Tuning a nanobody against a Nonomuraea luciferase family protein

The target was a luciferase family protein from Nonomuraea: MASPQSASLERRASSLGQAVRHLQSWPSLTLIPTAAGAVFTSDGHEIVRLTGRSTARLHLTGPVIERLENALNACTHLDPESERGWVAISVETPLDLELFLALVSVAIKANDR

The starting binder was a nanobody (VHH): QVQLVESGGGLVQAGGSLRLSCAASGSIFSISAMGWYRQAPGKQREVVATSIPEIANLYADSVKGRFTISRDNDKNTVDLQMNNLKPEDTADYYCRANVDISPSTSRDYWGQGTQVTVSS

The predicted pose of the binder on its target:
């Protein structure tokens, strides 16, 4: 069995990794390195923070979080962050990926002026 | 609890190469973003390269095409291969890991640094 971590071996894409590939094709988003990992920005606004292989943070904004409160509370893969307007999401399954992409679209619109 | 140890710095002529290595605790290595940062005298620390496991390797514009970040899971190291070095690459280079403690809390771990000097 080949080691998944060898530079000479085919890289295995995680669900978050697959999502990131989709987001890189979106014309409104730019992926840049940060001290904690990486961030997708739209018109200078931070939209998605990436710090590990399965969890991302989304800038939904306060008004969106308030509007979606019941749906967000019902989802076991979304956690409110202490930083206002941000939520954490675990992206480990194909269903998580679909939800994540939908929420990124919401976040982009919420940060559009 | 997390320890990061850099090595591989030194003096090199412009156009030369160096390879930096950062050894990390095994428990965080496979899941956490790790990266290389640098600080030139009198300047603020800046990101050079970051590796998010299974997601992406990213570089500052100033080093793209010259530097390569890679992970070695057998040695629990994150390495920075630096080619075609320029005098402006002179700095103290630091390894960093950002570890999520909870959804709202993270901790930064930094190494002691390794000095790189590029002479003309």
């Amino acid at each position: 069995m080949a080691s998944p971590q060898s530079a000479s071996l085919e890289r295995r894409a995680s669900s978050l990794g697959q999502a990131v590939r989709h987001l890189q094709s979106w014309p409104s988003l730019t992926l840049i390195p940060t001290a904690a990992g990486a961030v997708f920005t739209s018109d200078g606004h931070e939209i998605v923070r990436l710090t590990g292989r399965s969890t991302a943070r989304l800038h939904l904004t306060g008004p969106v979080i308030e509007r979606l409160e019941n749906a967000l509370n019902a989802c076991t893969h979304l956690d409110p962050e202490s930083e206002r307007g941000w939520v954490a999401i675990s992206v480990e399954t194909p269903l998580d990926l679909e939800l994540f992409l939908a929420l990124v679209s919401v976040a982009i619109k919420a940060n559009d002026r | 609890q997390v320890q990061l140890v850099e090595s591989g710095g030194g003096l090199v002529q412009a156009g030369g190469s160096l390879r930096l290595s950062c050894a990390a605790s095994g428990s965080i290595f496979s899941i956490s973003a790790m990266g290389w940062y640098r600080q030139a005298p009198g300047k603020q620390r800046e990101v050079v390269a970051t590796s998010i496991p299974e997601i992406a390797n990213l570089y500052a514009d100033s080093v793209k095409g010259r530097f390569t970040i890679s992970r070695d899971n057998d040695k629990n190291t994150v390495d920075l291969q630096m080619n075609n070095l320029k005098p402006e690459d002179t700095a103290d280079y630091y390894c960093r890991a950002n570890v999520d403690i909870s959804p709202s809390t993270s901790r930064d771990y930094w190494g002691q640094g390794t000095q790189v000097t590029v002479s003309s």

The site combined strands, loops and part of a helix. The binder's CDR2 covered a largely nonpolar target patch that included Leu16, Val20, Leu31, Pro33 and Leu50, while CDR1 made backbone hydrogen bonds with target Thr51 and Arg53. Framework residues met the target around Pro33 to Ala35, and CDR3 reached target Arg57.

Residues are numbered sequentially along each chain, not by an antibody scheme. All structures and outcomes were computed rather than measured, so every effect on binding is a prediction. Each trial changed the best design so far, called the template.

1. When p.Asp100Glu was applied, binding was predicted to weaken. In CDR3, Asp100 had made a hydrogen bond to target Thr51 and a salt bridge with target Arg57. Glutamate kept the charge but added a carbon, which may have fitted this template poorly. The variant could not be placed reliably, so its contacts were unknown.

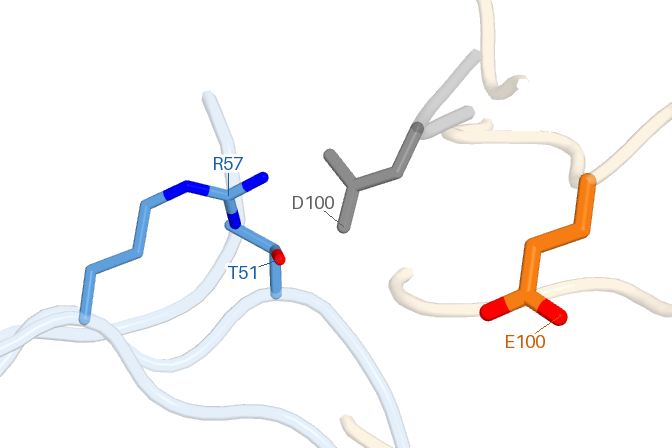
The p.Asp100Glu variant laid onto the template's pose, with the old side chain gray, the new one orange, and target Thr51 and Arg57 blue. Here and below, any dashes link polar atoms that lie close in one sampled model; a bond that most other predictions lack is treated as absent in the text.

2. The p.Ile55His variant was predicted to associate far less readily than the template. Ile55, in CDR2, had rested against target Leu16, Val20 and Arg53, whereas histidine yielded no dependable model of the complex. A polar ring was probably a poor match for this greasy patch.

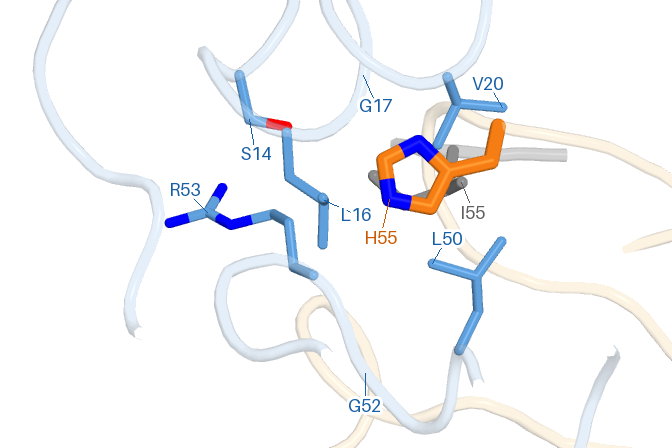
The p.Ile55His change among target residues including Leu16, Val20 and Arg53.

3. Next came p.Asp100Ser, and the predicted call was much reduced binding. No trustworthy pose emerged. Short, neutral serine could not reproduce aspartate's salt bridge with target Arg57, and its larger penalty relative to glutamate suggested that negative charge mattered here.

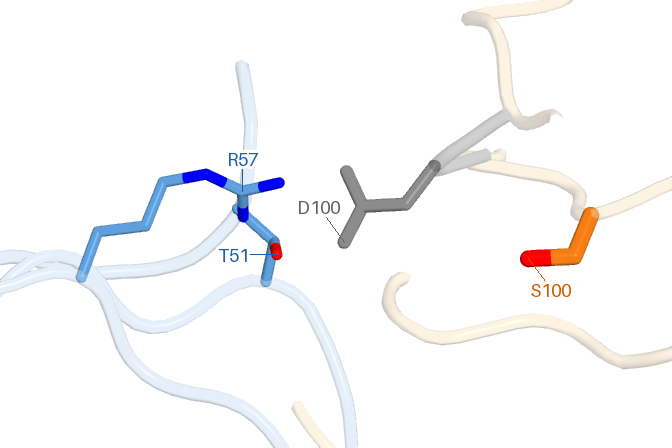
The p.Asp100Ser variant laid onto the template's pose, beside target Thr51 and Arg57.

4. With p.Ile31Trp in CDR1, binding was expected to weaken. Tryptophan kept isoleucine's backbone hydrogen bond with target Arg53 and also packed against that residue, while binder Ser104 gained contact with target Asp79. These additions did not explain the poorer result.

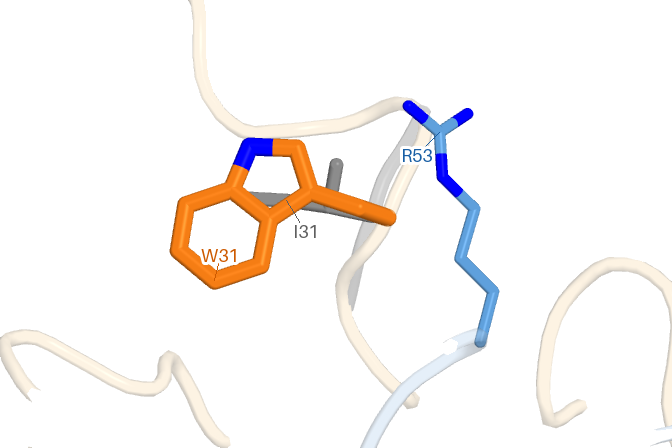
The p.Ile31Trp change beside target Arg53.

5. The p.Ser104Thr variant was modelled as associating far less readily than the template. Ser104, in CDR3, had lain against target Glu81, but the variant's position was uncertain. Threonine's branched side chain may have restricted the shape of the loop.

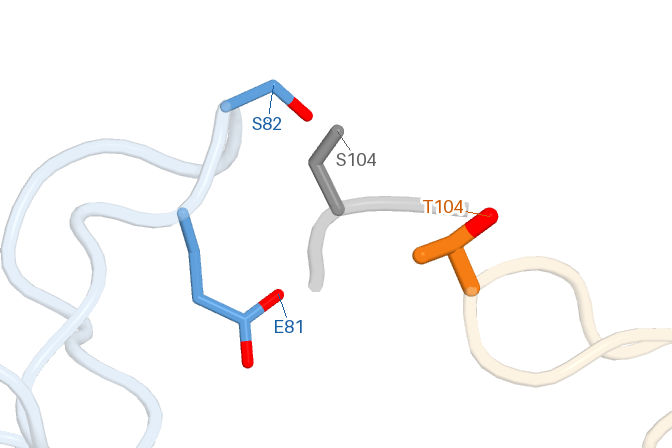
The p.Ser104Thr variant laid onto the template's pose, near target Glu81 and Ser82.

6. For p.Leu58Val, the prediction was enhanced binding. Leucine at this CDR2 position had touched target Leu31, Pro33 and Ala38. Valine kept those contacts and added target Ile32, suggesting that a shorter nonpolar side chain sat more snugly on this stretch. Although binder Ile31 lost its backbone hydrogen bond with target Arg53, the variant became the template.

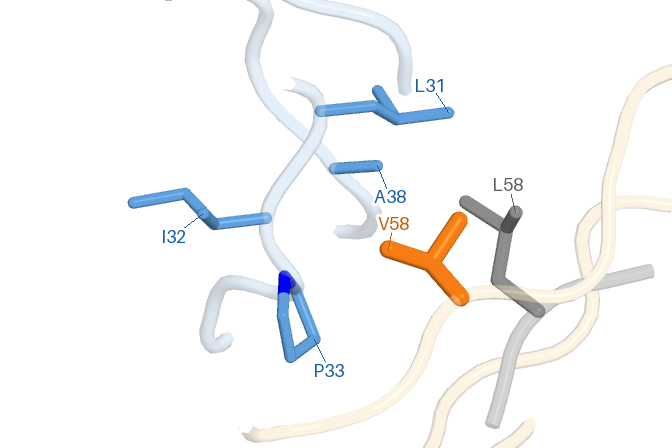
The p.Leu58Val change with target Leu31, Ile32, Pro33 and Ala38.

7. When p.Pro103Arg was applied in CDR3, predicted binding stayed about the same. Proline had only grazed target Arg57. Arginine made a backbone hydrogen bond to it, packed and formed a salt bridge with target Asp79, and hydrogen-bonded to target Ser90. Binder Tyr37, however, lost its bond to the backbone of target Thr34. That loss, or the cost of ordering a flexible side chain, may have offset the gains, and the change was not kept.

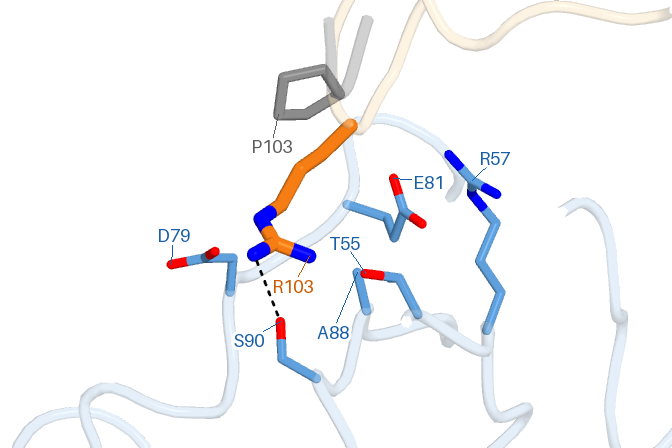
The p.Pro103Arg change among target residues including Arg57, Asp79 and Ser90.

8. The p.Ile52Tyr variant was predicted to associate far less readily than the template. In CDR2, Ile52 had nestled against target Gly37, Ala38, Leu50 and Gly52. Glycine and alanine let a partner come close to the backbone, so there was plausibly no room for tyrosine's ring. No reliable pose was available to confirm this.

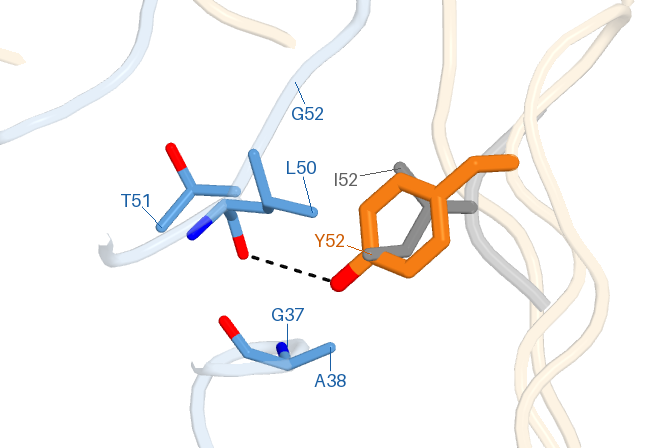
The p.Ile52Tyr change with target Gly37, Ala38, Leu50, Thr51 and Gly52.

9. The next trial tested p.Tyr59Arg, and the predicted call was little effect on binding. Both side chains at this CDR2 position merely brushed target Pro33, consistent with a peripheral role. Binder Val47 lost contact with target Thr34, and binder Glu54 lost its salt bridge with target Arg53, at no evident cost. The template stood.

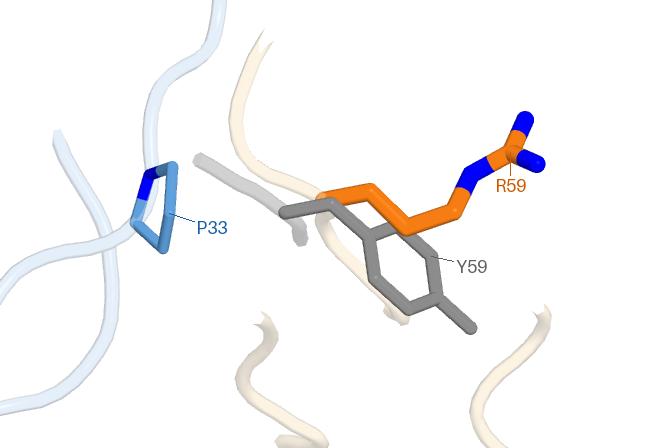
The p.Tyr59Arg change near target Pro33.

10. With p.Ile55Val, binding was expected to strengthen. Valine retained isoleucine's packing on target Leu16, Val20 and Arg53 and added Gly17, while neighbouring binder Glu54 gained backbone hydrogen bonding with target Ser14. Trimming a carbon while staying nonpolar, unlike histidine, apparently let CDR2 settle closer to the helix. The change joined p.Leu58Val in the template.

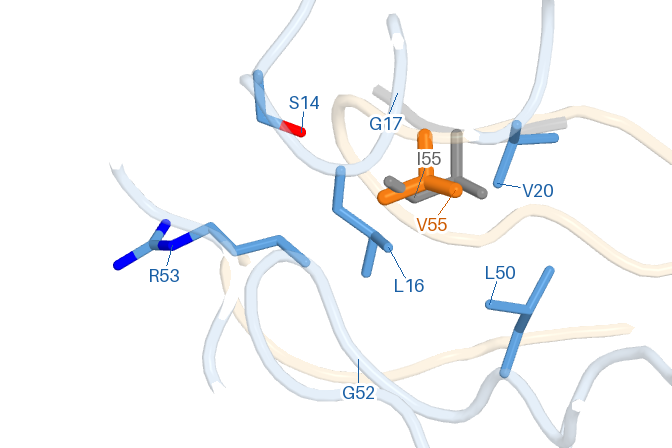
The p.Ile55Val change among target residues including Ser14, Leu16, Gly17, Val20 and Arg53.

11. The p.Pro53Arg variant was computed to associate less readily than the template. Old and new residues alike made only glancing contact with the target's own Arg53, but the binder shifted. Its Ala33 and Arg96 lost packing on target Thr51 and Ala35, respectively, and its Thr50 lost a hydrogen bond to target Gly37. Proline's rigidity may have been holding CDR2 in shape.

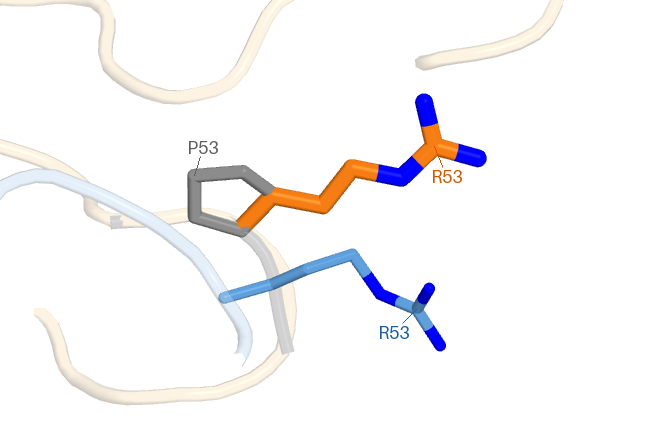
The binder's p.Pro53Arg change beside the target's Arg53.

12. On the updated template, p.Asp100Glu was tried again, and the prediction was essentially unchanged binding. Aspartate's links to target Thr51 and Arg57 gave way to no consistent contact. Binder Ala33, Thr50 and Glu54 also lost contacts with target Thr51, Gly37 and Arg53, respectively. The contacts did not explain the tolerance, but the contrast with trial 1 suggested that the effect depended on the template. Aspartate stayed.

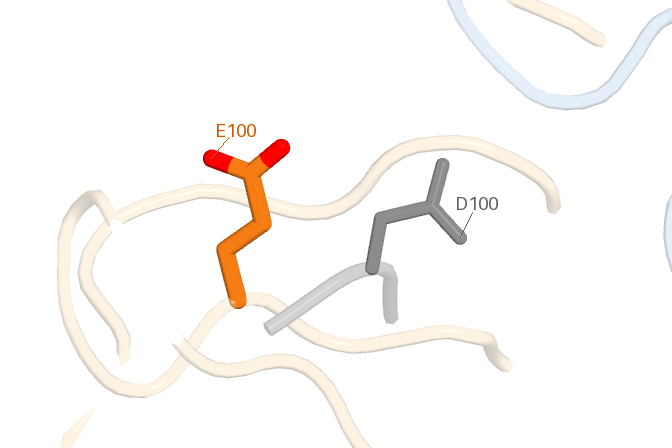
The p.Asp100Glu change, with the template laid onto the new pose and no target residue close enough to draw.

13. When p.Pro103Asn was applied, binding was predicted to hold roughly steady. In this template, proline had made a backbone hydrogen bond to target Arg57 and leaned on target Asp79. Asparagine found no lasting partner, and binder Asp100 lost its salt bridge with target Arg57. Together with trial 7, this implied that contacts at position 103 counted for little. Proline remained.

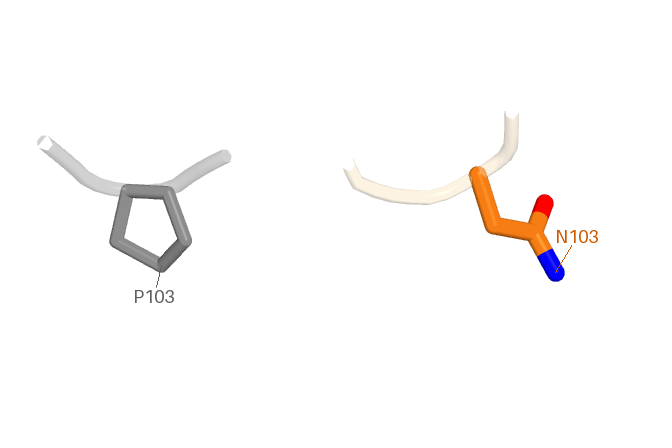
The p.Pro103Asn change, with the template laid onto the new pose and no target residue within drawing range.

14. The p.Val58Tyr variant was expected to associate far less readily than the template. Valine had touched target Leu31, Ile32, Pro33 and Ala38, whereas tyrosine reached only Pro33. The binder moved, its Val47 leaving target Pro33 and Thr34 and its Ala33 losing packing on target Thr51. With valine ahead of leucine too, excess bulk was the likely cause.

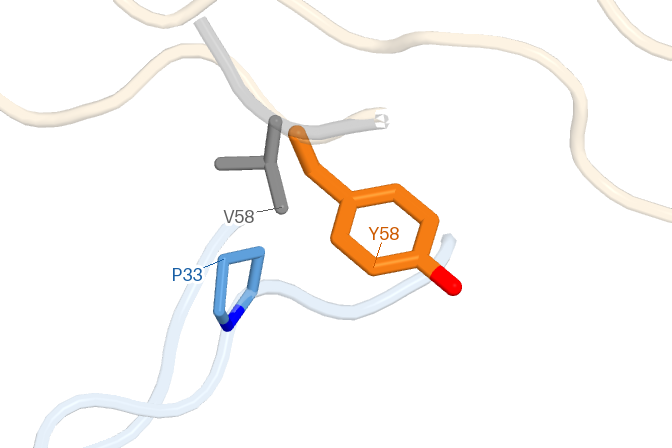
The p.Val58Tyr change near target Pro33, with the template laid onto the new pose.

15. For p.Ser104Asn, the predicted call was about the same binding. Serine by now only skimmed target Arg57, asparagine held no stable contact, and binder Ala33 lost packing on target Thr51. There seemed little to lose at position 104, so threonine's earlier penalty may have reflected its shape or the different template. Serine was retained.

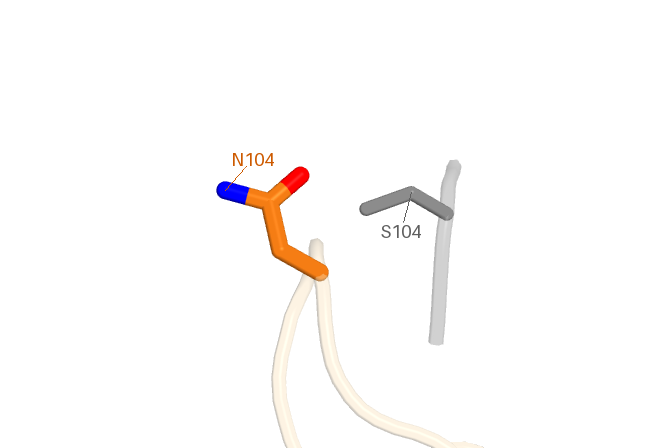
The p.Ser104Asn change, with the template laid onto the new pose and no target residue near enough to show.

16. With p.Thr50Ile in CDR2, binding was predicted to strengthen. Threonine had touched target Gly37 and hydrogen-bonded to its backbone. Isoleucine gave up that bond but covered target Pro33, Gly37 and Ala38, probably a better match for this nonpolar surface. Binder Ile31, Arg96 and Ser104 gained hydrogen bonds involving backbone atoms with target Arg53, Ala36 and Arg57, respectively. Although binder Ile52, Val58 and Arg96 lost their respective packing on target Gly37, Ala38 and Ala35, the change was kept.

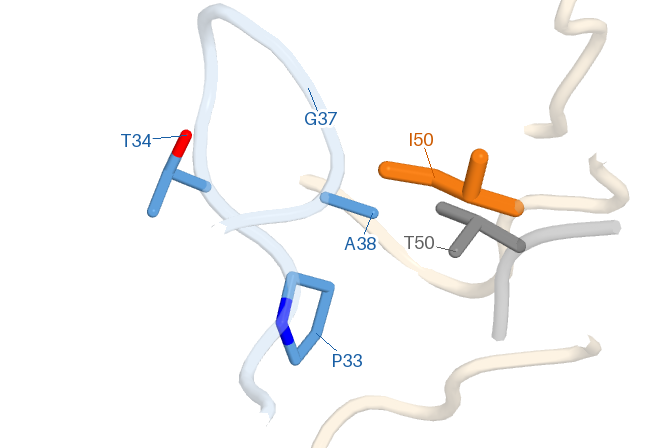
The p.Thr50Ile change with target Pro33, Thr34, Gly37 and Ala38.

The best design combined p.Thr50Ile, p.Ile55Val and p.Leu58Val. Its interface was modelled with confidence, and it was predicted to bind far better than the start: QVQLVESGGGLVQAGGSLRLSCAASGSIFSISAMGWYRQAPGKQREVVAISIPEVANVYADSVKGRFTISRDNDKNTVDLQMNNLKPEDTADYYCRANVDISPSTSRDYWGQGTQVTVSS

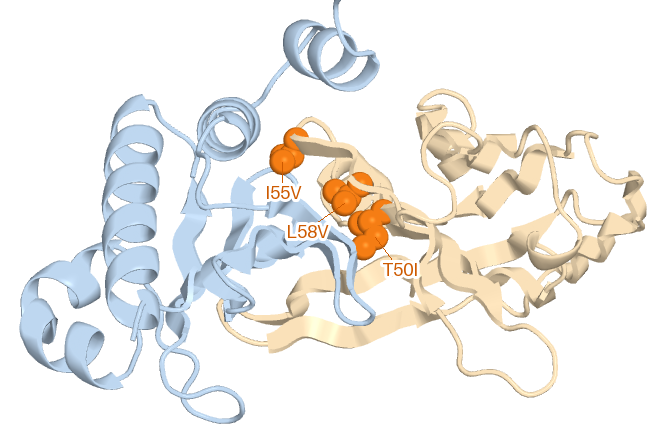
The whole final complex, with the target pale blue, the binder pale orange, and the side chains from p.Thr50Ile, p.Ile55Val and p.Leu58Val as orange spheres.

Against this target, the predictions favored compact, branched, nonpolar side chains in CDR2. Binder Ile50 and Val58 covered the surface around target Pro33, binder Ile52 lay on target Leu50 and Gly52, and binder Val55 met the target helix at Leu16, Gly17 and Val20.

Polar contacts surrounded this core. Binder Ile31 and Ala33 paired with the backbone of target Arg53 and Thr51, binder Tyr37 and Arg96 bonded to the target backbone from Thr34 to Ala36, and binder Glu54 formed a salt bridge with target Arg53. Of these binder positions, only 31 was varied. Aspartate was the safest choice at binder position 100, although it ended up bonded to target Thr55 instead of its original partners. Binder positions 59 and 103 tolerated the replacements tried.

The predictions argued against tyrosine at binder positions 52 and 58, histidine at 55, tryptophan at 31 and arginine at 53, and, at least on the starting template, serine at 100 and threonine at 104. Extra contacts alone did not ensure better predicted binding, and every gain came from a small adjustment to nonpolar packing in CDR2.